How does an antibody grip a surface where charged and polar side chains lie among small hydrophobic patches? It has to cover those patches while offering partners to the polar groups it shields from water. That is the problem posed by this site on the Protein NO VEIN C-terminal domain-containing protein from Actinomycetes.

The target sequence is: MPEIVSNRAVEQAAIEYVIAREREEGRLARDTRGTGAAADVDSPPRTIEVKAYGRSARGTDLWLEVRQIEEARRNPDFYIYVVENVRQGSPELFTLKVLGGQRLVHLIQRAKEQRYYTVPWPVADYDAG

The starting antibody Fv is: VH: QVQLVQSGAEVKKPGASVKVSCKASGYTFTQYTMHWVRQAPGQGLEWMGYIFPLNGAAKYHQNFKDRVTMTRDTSISTAYMELSRLRSDDTAVYYCARSLHELADHDAMGYWGQGTTVTVSS VL: DIVMSQSPSSLSASVGDRVTITCKSSQSLYLFEQNKNMLAWYQQKPGKSPKLLIYWADTLQSGVPDRFSGSGSGTDFTLTISSLQPEDFATYYCQQSRYGYTFGQGTKLEIK

Predicted starting complex, target first:
Amino acid sequence: MPEIVSNRAVEQAAIEYVIAREREEGRLARDTRGTGAAADVDSPPRTIEVKAYGRSARGTDLWLEVRQIEEARRNPDFYIYVVENVRQGSPELFTLKVLGGQRLVHLIQRAKEQRYYTVPWPVADYDAG
Amino acid sequence: QVQLVQSGAEVKKPGASVKVSCKASGYTFTQYTMHWVRQAPGQGLEWMGYIFPLNGAAKYHQNFKDRVTMTRDTSISTAYMELSRLRSDDTAVYYCARSLHELADHDAMGYWGQGTTVTVSS
Amino acid sequence: DIVMSQSPSSLSASVGDRVTITCKSSQSLYLFEQNKNMLAWYQQKPGKSPKLLIYWADTLQSGVPDRFSGSGSGTDFTLTISSLQPEDFATYYCQQSRYGYTFGQGTKLEIK
């Protein structure tokens, strides 16, 4: 049975895996989440967004924020690393798909914009109703 | 059937600019990277940069970054390389070269134009 | 900043000889996402455009005679011509594509 692994733990494992792989490639990778950076990992010259999946991403849509789409269009060194099979827990069994350069630009030509609103619901307003 | 046909030879004075064209046929122009490579007389090959015609994004070698512009016109399947502020040591044959594989990064240059001789002399 | 060094700079050989040209890079050319070494070999005859011979270090381009072969990995690569023919008189270039694009300085092969 699939192990019970939180989405945060899946993301953390994927980030650590990507950093380890980038360092094996001789790049000075670091976690840039929470630094105001545009992507999850900075691995010069690459700027890397990490998409983590407990199982397979096969047959699913990639979800990109508007800023990430814009970065993909303007920055030839912007990459999306898709890390799959993370919930089974053994990094040697993770799989990695690397999307960047011309393949990424071509792929996002078919992007479909989704629009939605977030509505703040302060506790005071919640409690008043 | 892939064919890259370049514009004719040019003679320029120092300080001028040159714009070389490369008309592609026999393949889907927007799906392959186009490189520009030059070769000075008796010298080796020097990579100048590339353009990806789908969106016009380009990457230049640091030595040319301030003086080169690579563009394309997808309606006529033609890539362009413009080199400004010419010097006598820019005298060379300039080649366009297409990547080998569709949508490939880090790829070899599978098909080459015939070359355009640019002579820069006073 | 990657350096591509070819050896020798020139050589003379006879028809039928086995010829070896080497190419060394200052950094590994292995690209993990493609599981290949980003190294190509080109032939250029006088007055002609370069012609791709080998890509991914060891893969022969379509239409290239099988007397040409490539080998090596990481930083050290070799182009071999197993039985030299008169039409093989040319300059040979290696080219890396892992860190931008850089050509080696070339090896001029002269037929005795």

HC and LC mark the binder's heavy and light chains, numbered sequentially along each sequence shown. Every structure and outcome here is a computed prediction, and none has been tested by experiment. Each trial makes one edit to the current lead, which at first is the starting design.

What happens when CDR-H3 is edited from HC aspartate 105 to glycine? The predicted effect is negative. The aspartate rests against target Gly101 and hydrogen bonds to the backbone of target Gln102. With glycine, the antibody cannot be placed reliably, so there are no new contacts to compare. A missing side chain or a more flexible loop could be responsible, and aspartate stays.

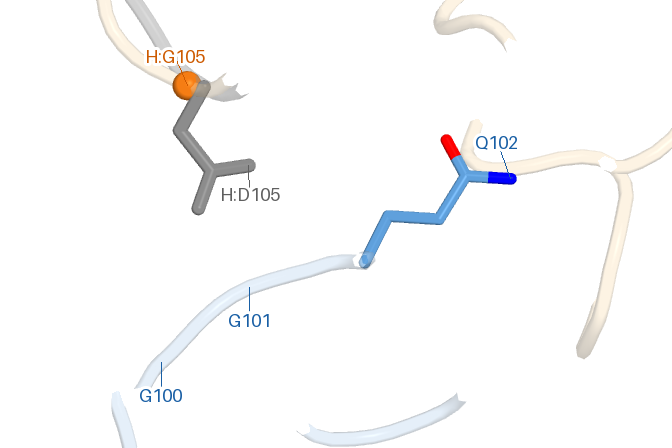
HC aspartate 105 to glycine, with the old side chain in gray, the new residue in orange, and target Gly100, Gly101 and Gln102 in blue. The close-ups each come from a single predicted structure, whose polar contacts are dashed; the text counts only contacts that most of the models share.

How does HC leucine 54 to tyrosine, in CDR-H2, fare? It has a negative predicted effect and is dropped. Leucine lies along a target helix, against Val105, His106 and Gln109. The tyrosine variant yields no trustworthy arrangement of the complex, so a poor fit for the larger ring is only a possibility.

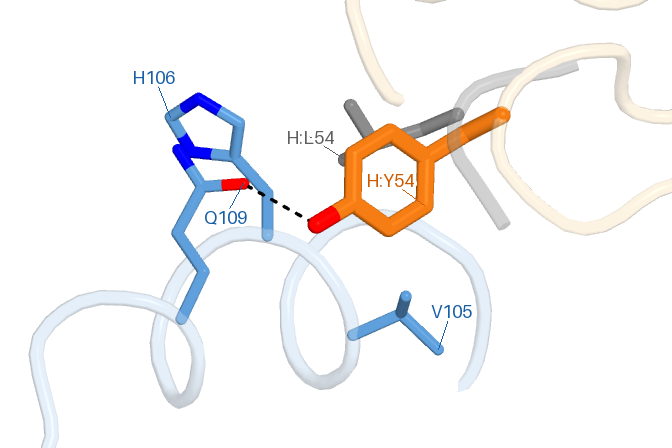
HC leucine 54 to tyrosine, beside target Val105, His106 and Gln109.

What does HC threonine 33 to glutamine do in CDR-H1? Here the predicted effect is negative, and the starting design remains the current lead. Threonine hydrogen bonds to target Gln102. Glutamine is also polar but may be too long for that spacing, although its modelled complex is too uncertain to confirm this.

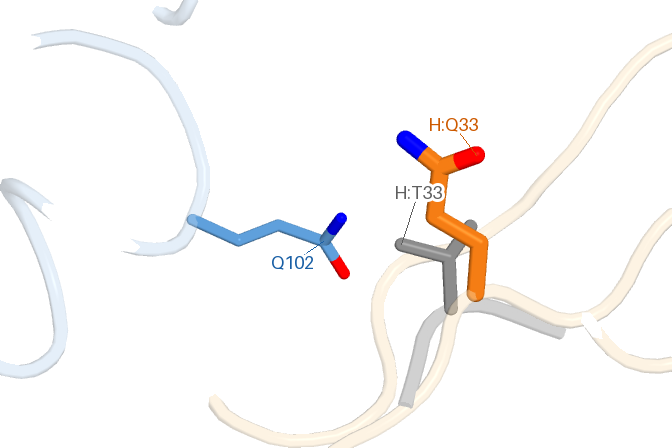
HC threonine 33 to glutamine, shown with target Gln102.

What follows from LC arginine 98 to lysine, in CDR-L3? The predicted effect is strongly positive, and this variant becomes the current lead. Both residues form a salt bridge with target Glu25 and hydrogen bond to its backbone. Arginine also sits near the like charge of target Arg27, which lysine avoids in this model.

Elsewhere, HC Phe52 gains contact with target Pro76 and Gly101, and the HC Thr30 backbone bonds to target Gln102, while HC Asp105 loses its hold on target Gly101 and Gln102. Lysine's smaller charged group may suit this spot better and let the whole interface settle differently.

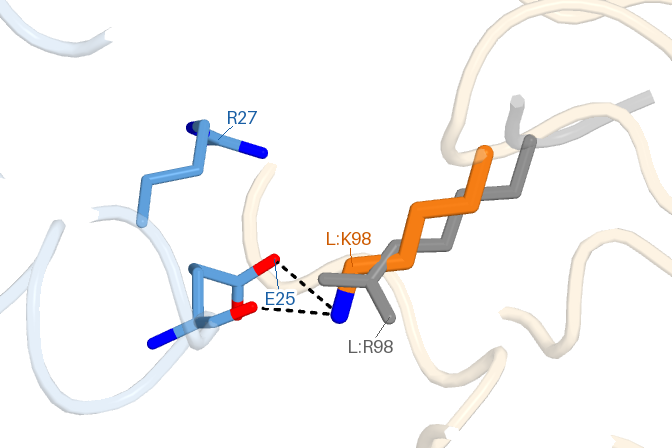
LC arginine 98 to lysine, with target Glu25 and Arg27.

How does the design respond to HC glutamine 31 to aspartate, in CDR-H1? The predicted effect is neutral, so glutamine stays. Its backbone hydrogen bonds to target Gln102, whereas aspartate only grazes target Gln102 and His106. The backbone bond from HC Thr30 also disappears, which suggests that these particular bonds contribute little.

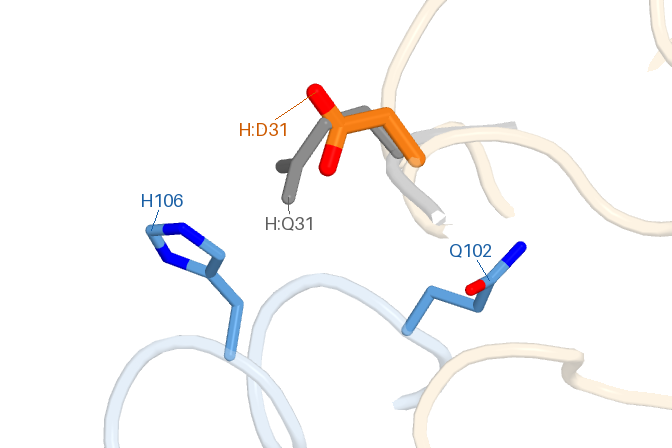
HC glutamine 31 to aspartate, near target Gln102 and His106.

What comes of HC leucine 103 to tyrosine, in CDR-H3? The prediction is negative, and leucine is retained. Either side chain nestles against target Gln102, Arg103 and His106. The tyrosine variant adds a hydrogen bond to that histidine and a backbone-to-backbone bond with the arginine. These contacts do not explain the decline, and they show that added bonds need not improve a design.

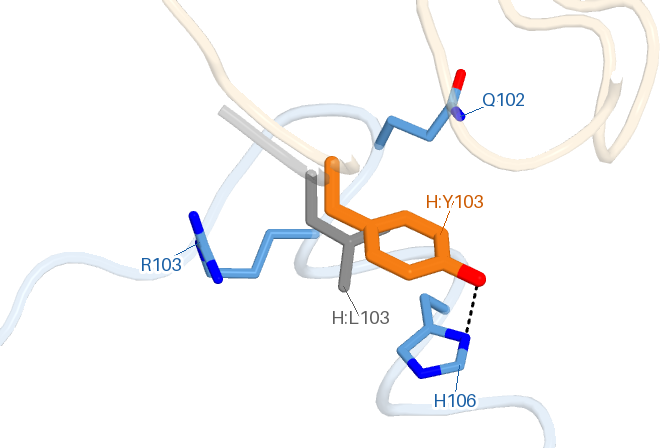
HC leucine 103 to tyrosine, alongside target Gln102, Arg103 and His106.

What about LC tyrosine 99 to tryptophan, in CDR-L3? This edit has a positive predicted effect and joins LC Lys98 in the current lead. Tyrosine hydrogen bonds to the backbone of target Glu25, while tryptophan instead lies against target Gly26 and Arg27. Its broad ring plausibly covers this loop well enough to outweigh losing both that bond and the one from the HC Thr30 backbone to target Gln102.

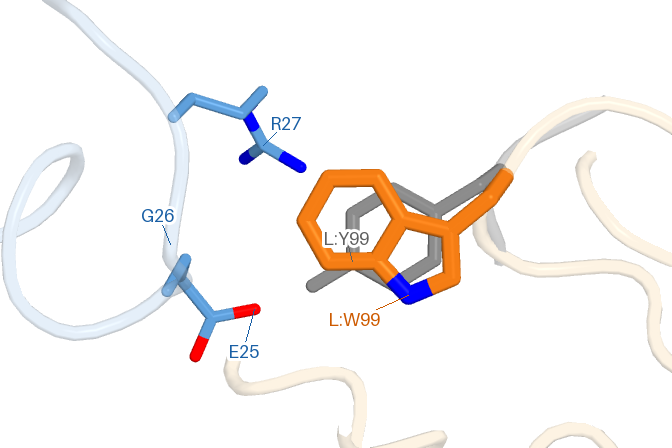
LC tyrosine 99 to tryptophan, with target Glu25, Gly26 and Arg27.

How does LC tryptophan 99 to glutamate compare? Its predicted effect is strongly negative, so tryptophan stays. Glutamate trades the ring's packing for a salt bridge with target Arg27. HC Asp105 regains contact with target Gly101, but HC Phe52, Leu54 and Leu103 lose contact with target Pro76, Val105 and Arg103, respectively. A charge pair here seems a poor substitute for aromatic surface, perhaps because the ring also helps seat the heavy chain.

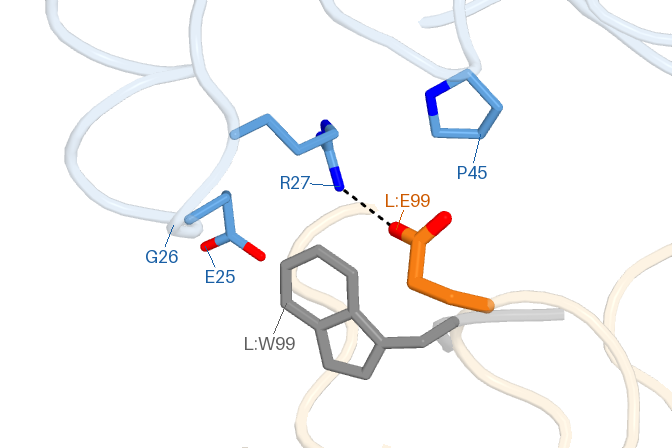
LC tryptophan 99 to glutamate, among target Glu25, Gly26, Arg27 and Pro45.

What does HC phenylalanine 52 to methionine do in CDR-H2? The prediction is essentially unchanged, and the current lead keeps phenylalanine. The ring touches target Pro76, Gly101, Gln102 and Val105, and methionine reaches all but the valine. A flexible hydrophobic side chain can apparently do much the same job.

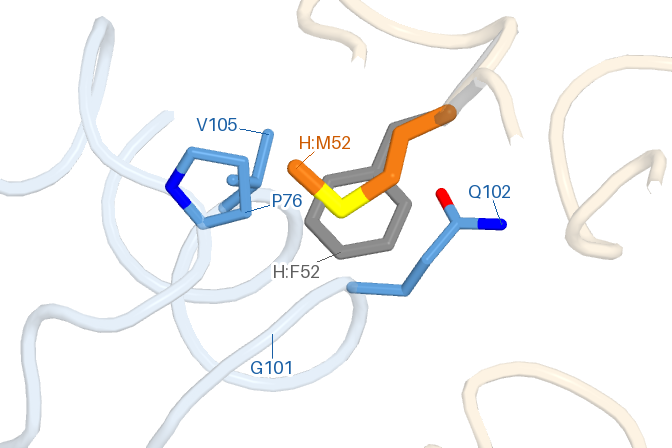
HC phenylalanine 52 to methionine, with target Pro76, Gly101, Gln102 and Val105.

What happens next door with HC proline 53 to threonine? The predicted effect is positive, and the edit is carried forward. Proline only brushes target Gln102, whereas threonine hydrogen bonds to it through both backbone and side chain. The backbones of HC Tyr32 and Leu54 also gain bonds to that glutamine, and the HC Thr30 backbone gains one to target His106. Threonine supplies a hydroxyl and a backbone NH that proline lacks, and removing the ring may let the loops close around the glutamine's amide.

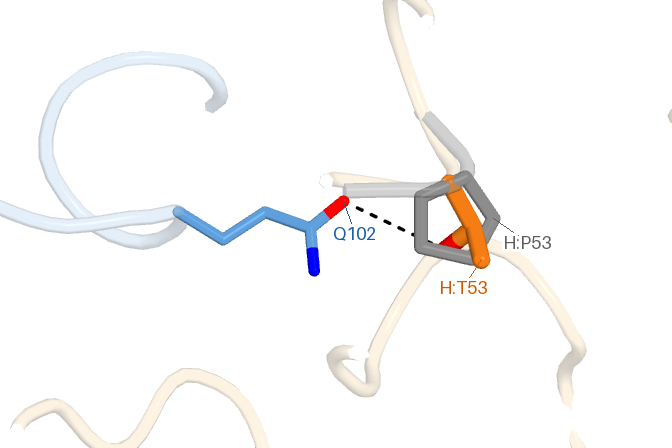
HC proline 53 to threonine, next to target Gln102.

How does CDR-L1 take LC tyrosine 30 to proline? The predicted effect is neither positive nor negative, and tyrosine is kept. Both residues make only glancing contact with target Glu25, so this side chain probably has little role in the interface.

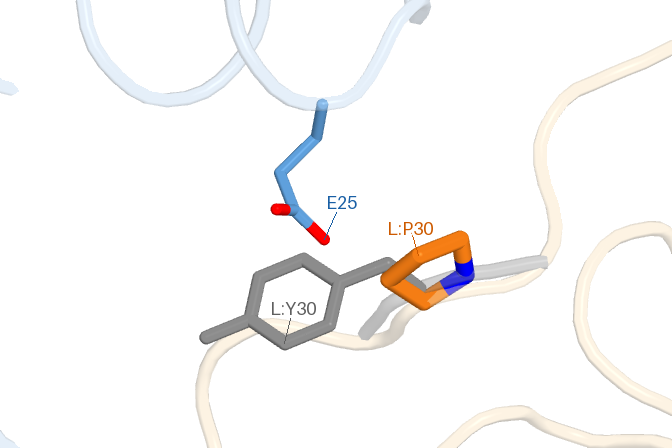
LC tyrosine 30 to proline, shown with target Glu25.

What results from HC alanine 57 to phenylalanine, in CDR-H2? A negative effect is predicted, so alanine remains. It fits against target Pro76, while phenylalanine reaches to target Arg73 and Arg74 instead. HC Lys59 also loses contact with that proline, and HC His106 loses its hydrogen bond to target Tyr79. The added bulk may shift the binder out of a snug fit.

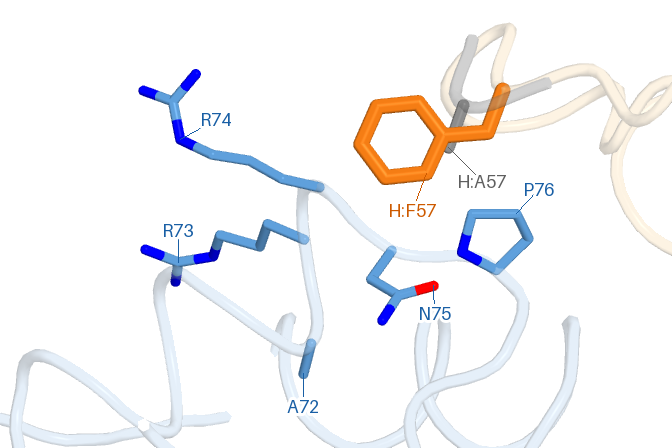
HC alanine 57 to phenylalanine, along the target stretch from Ala72 to Pro76.

How does HC tyrosine 32 to phenylalanine, in CDR-H1, turn out? It is predicted to be neutral and is not adopted. Both residues hydrogen bond to target Gln102 through the backbone, which likely explains why the ring's hydroxyl is dispensable.

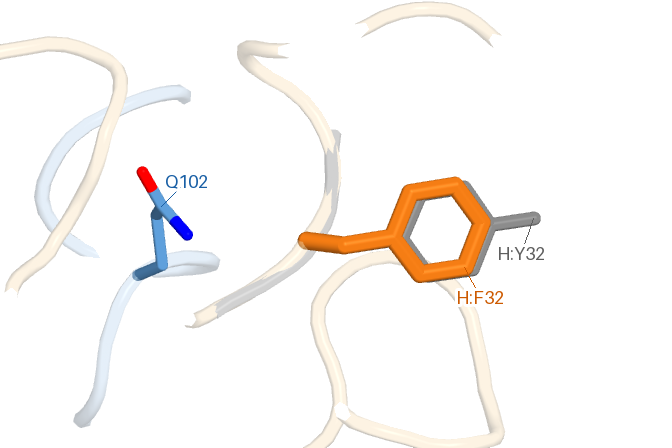
HC tyrosine 32 to phenylalanine, beside target Gln102.

What does HC leucine 103 to tyrosine do with LC Trp99 and HC Thr53 in place? The predicted effect is now neutral, and leucine stays. Tyrosine preserves the packing against target Gln102, Arg103 and His106 and adds a hydrogen bond to the histidine. HC Leu54 gains contact with target Gln102, but the side chains of HC Thr33 and Thr53 lose their bonds to it, and the HC Thr30 backbone loses its bond to target His106. Gains and losses may cancel here, and in neither setting does tyrosine improve on leucine.

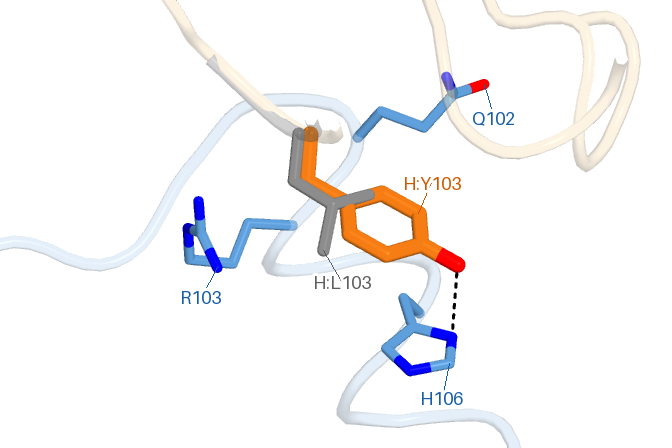
HC leucine 103 to tyrosine, with target Gln102, Arg103 and His106.

The best design overall combines LC arginine 98 to lysine, LC tyrosine 99 to tryptophan and HC proline 53 to threonine. It ranks far above the start, and its interface is predicted with confidence.

Its sequence is: VH: QVQLVQSGAEVKKPGASVKVSCKASGYTFTQYTMHWVRQAPGQGLEWMGYIFTLNGAAKYHQNFKDRVTMTRDTSISTAYMELSRLRSDDTAVYYCARSLHELADHDAMGYWGQGTTVTVSS VL: DIVMSQSPSSLSASVGDRVTITCKSSQSLYLFEQNKNMLAWYQQKPGKSPKLLIYWADTLQSGVPDRFSGSGSGTDFTLTISSLQPEDFATYYCQQSKWGYTFGQGTKLEIK

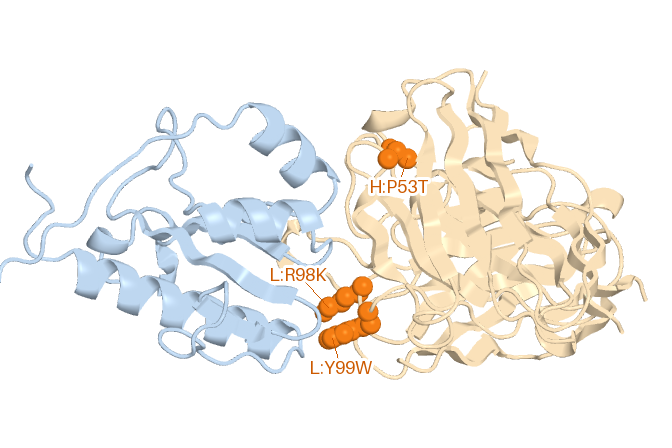
The whole final complex, with the target in pale blue, the binder in pale orange and the side chains that differ from the start as orange spheres.

The predictions favor a binder that surrounds target Gln102 with hydrogen bonding partners, using short hydroxyl side chains at HC 33 and 53 along with nearby backbone groups. Around that polar center they favor hydrophobic packing: leucines at HC 54 and 103 along the target helix, phenylalanine or methionine at HC 52, and a small alanine at HC 57 against target Pro76. Aspartate is preferred to glycine at HC 105, where it bonds to target Tyr79 in the final model.

On the light chain, the predictions favor tryptophan at LC 99 over target Gly26 and Arg27, and lysine at LC 98 paired with target Glu25, even though that lysine ends up near target Arg27 too. Salt bridges from HC Lys59 to target Asp77 and from LC Glu33 to target Arg46 also appear, though no trial tests them. The choices to avoid are arginine at LC 98, glutamate at LC 99, glutamine at HC 33, proline at HC 53, and bulky rings at HC 54 and 57.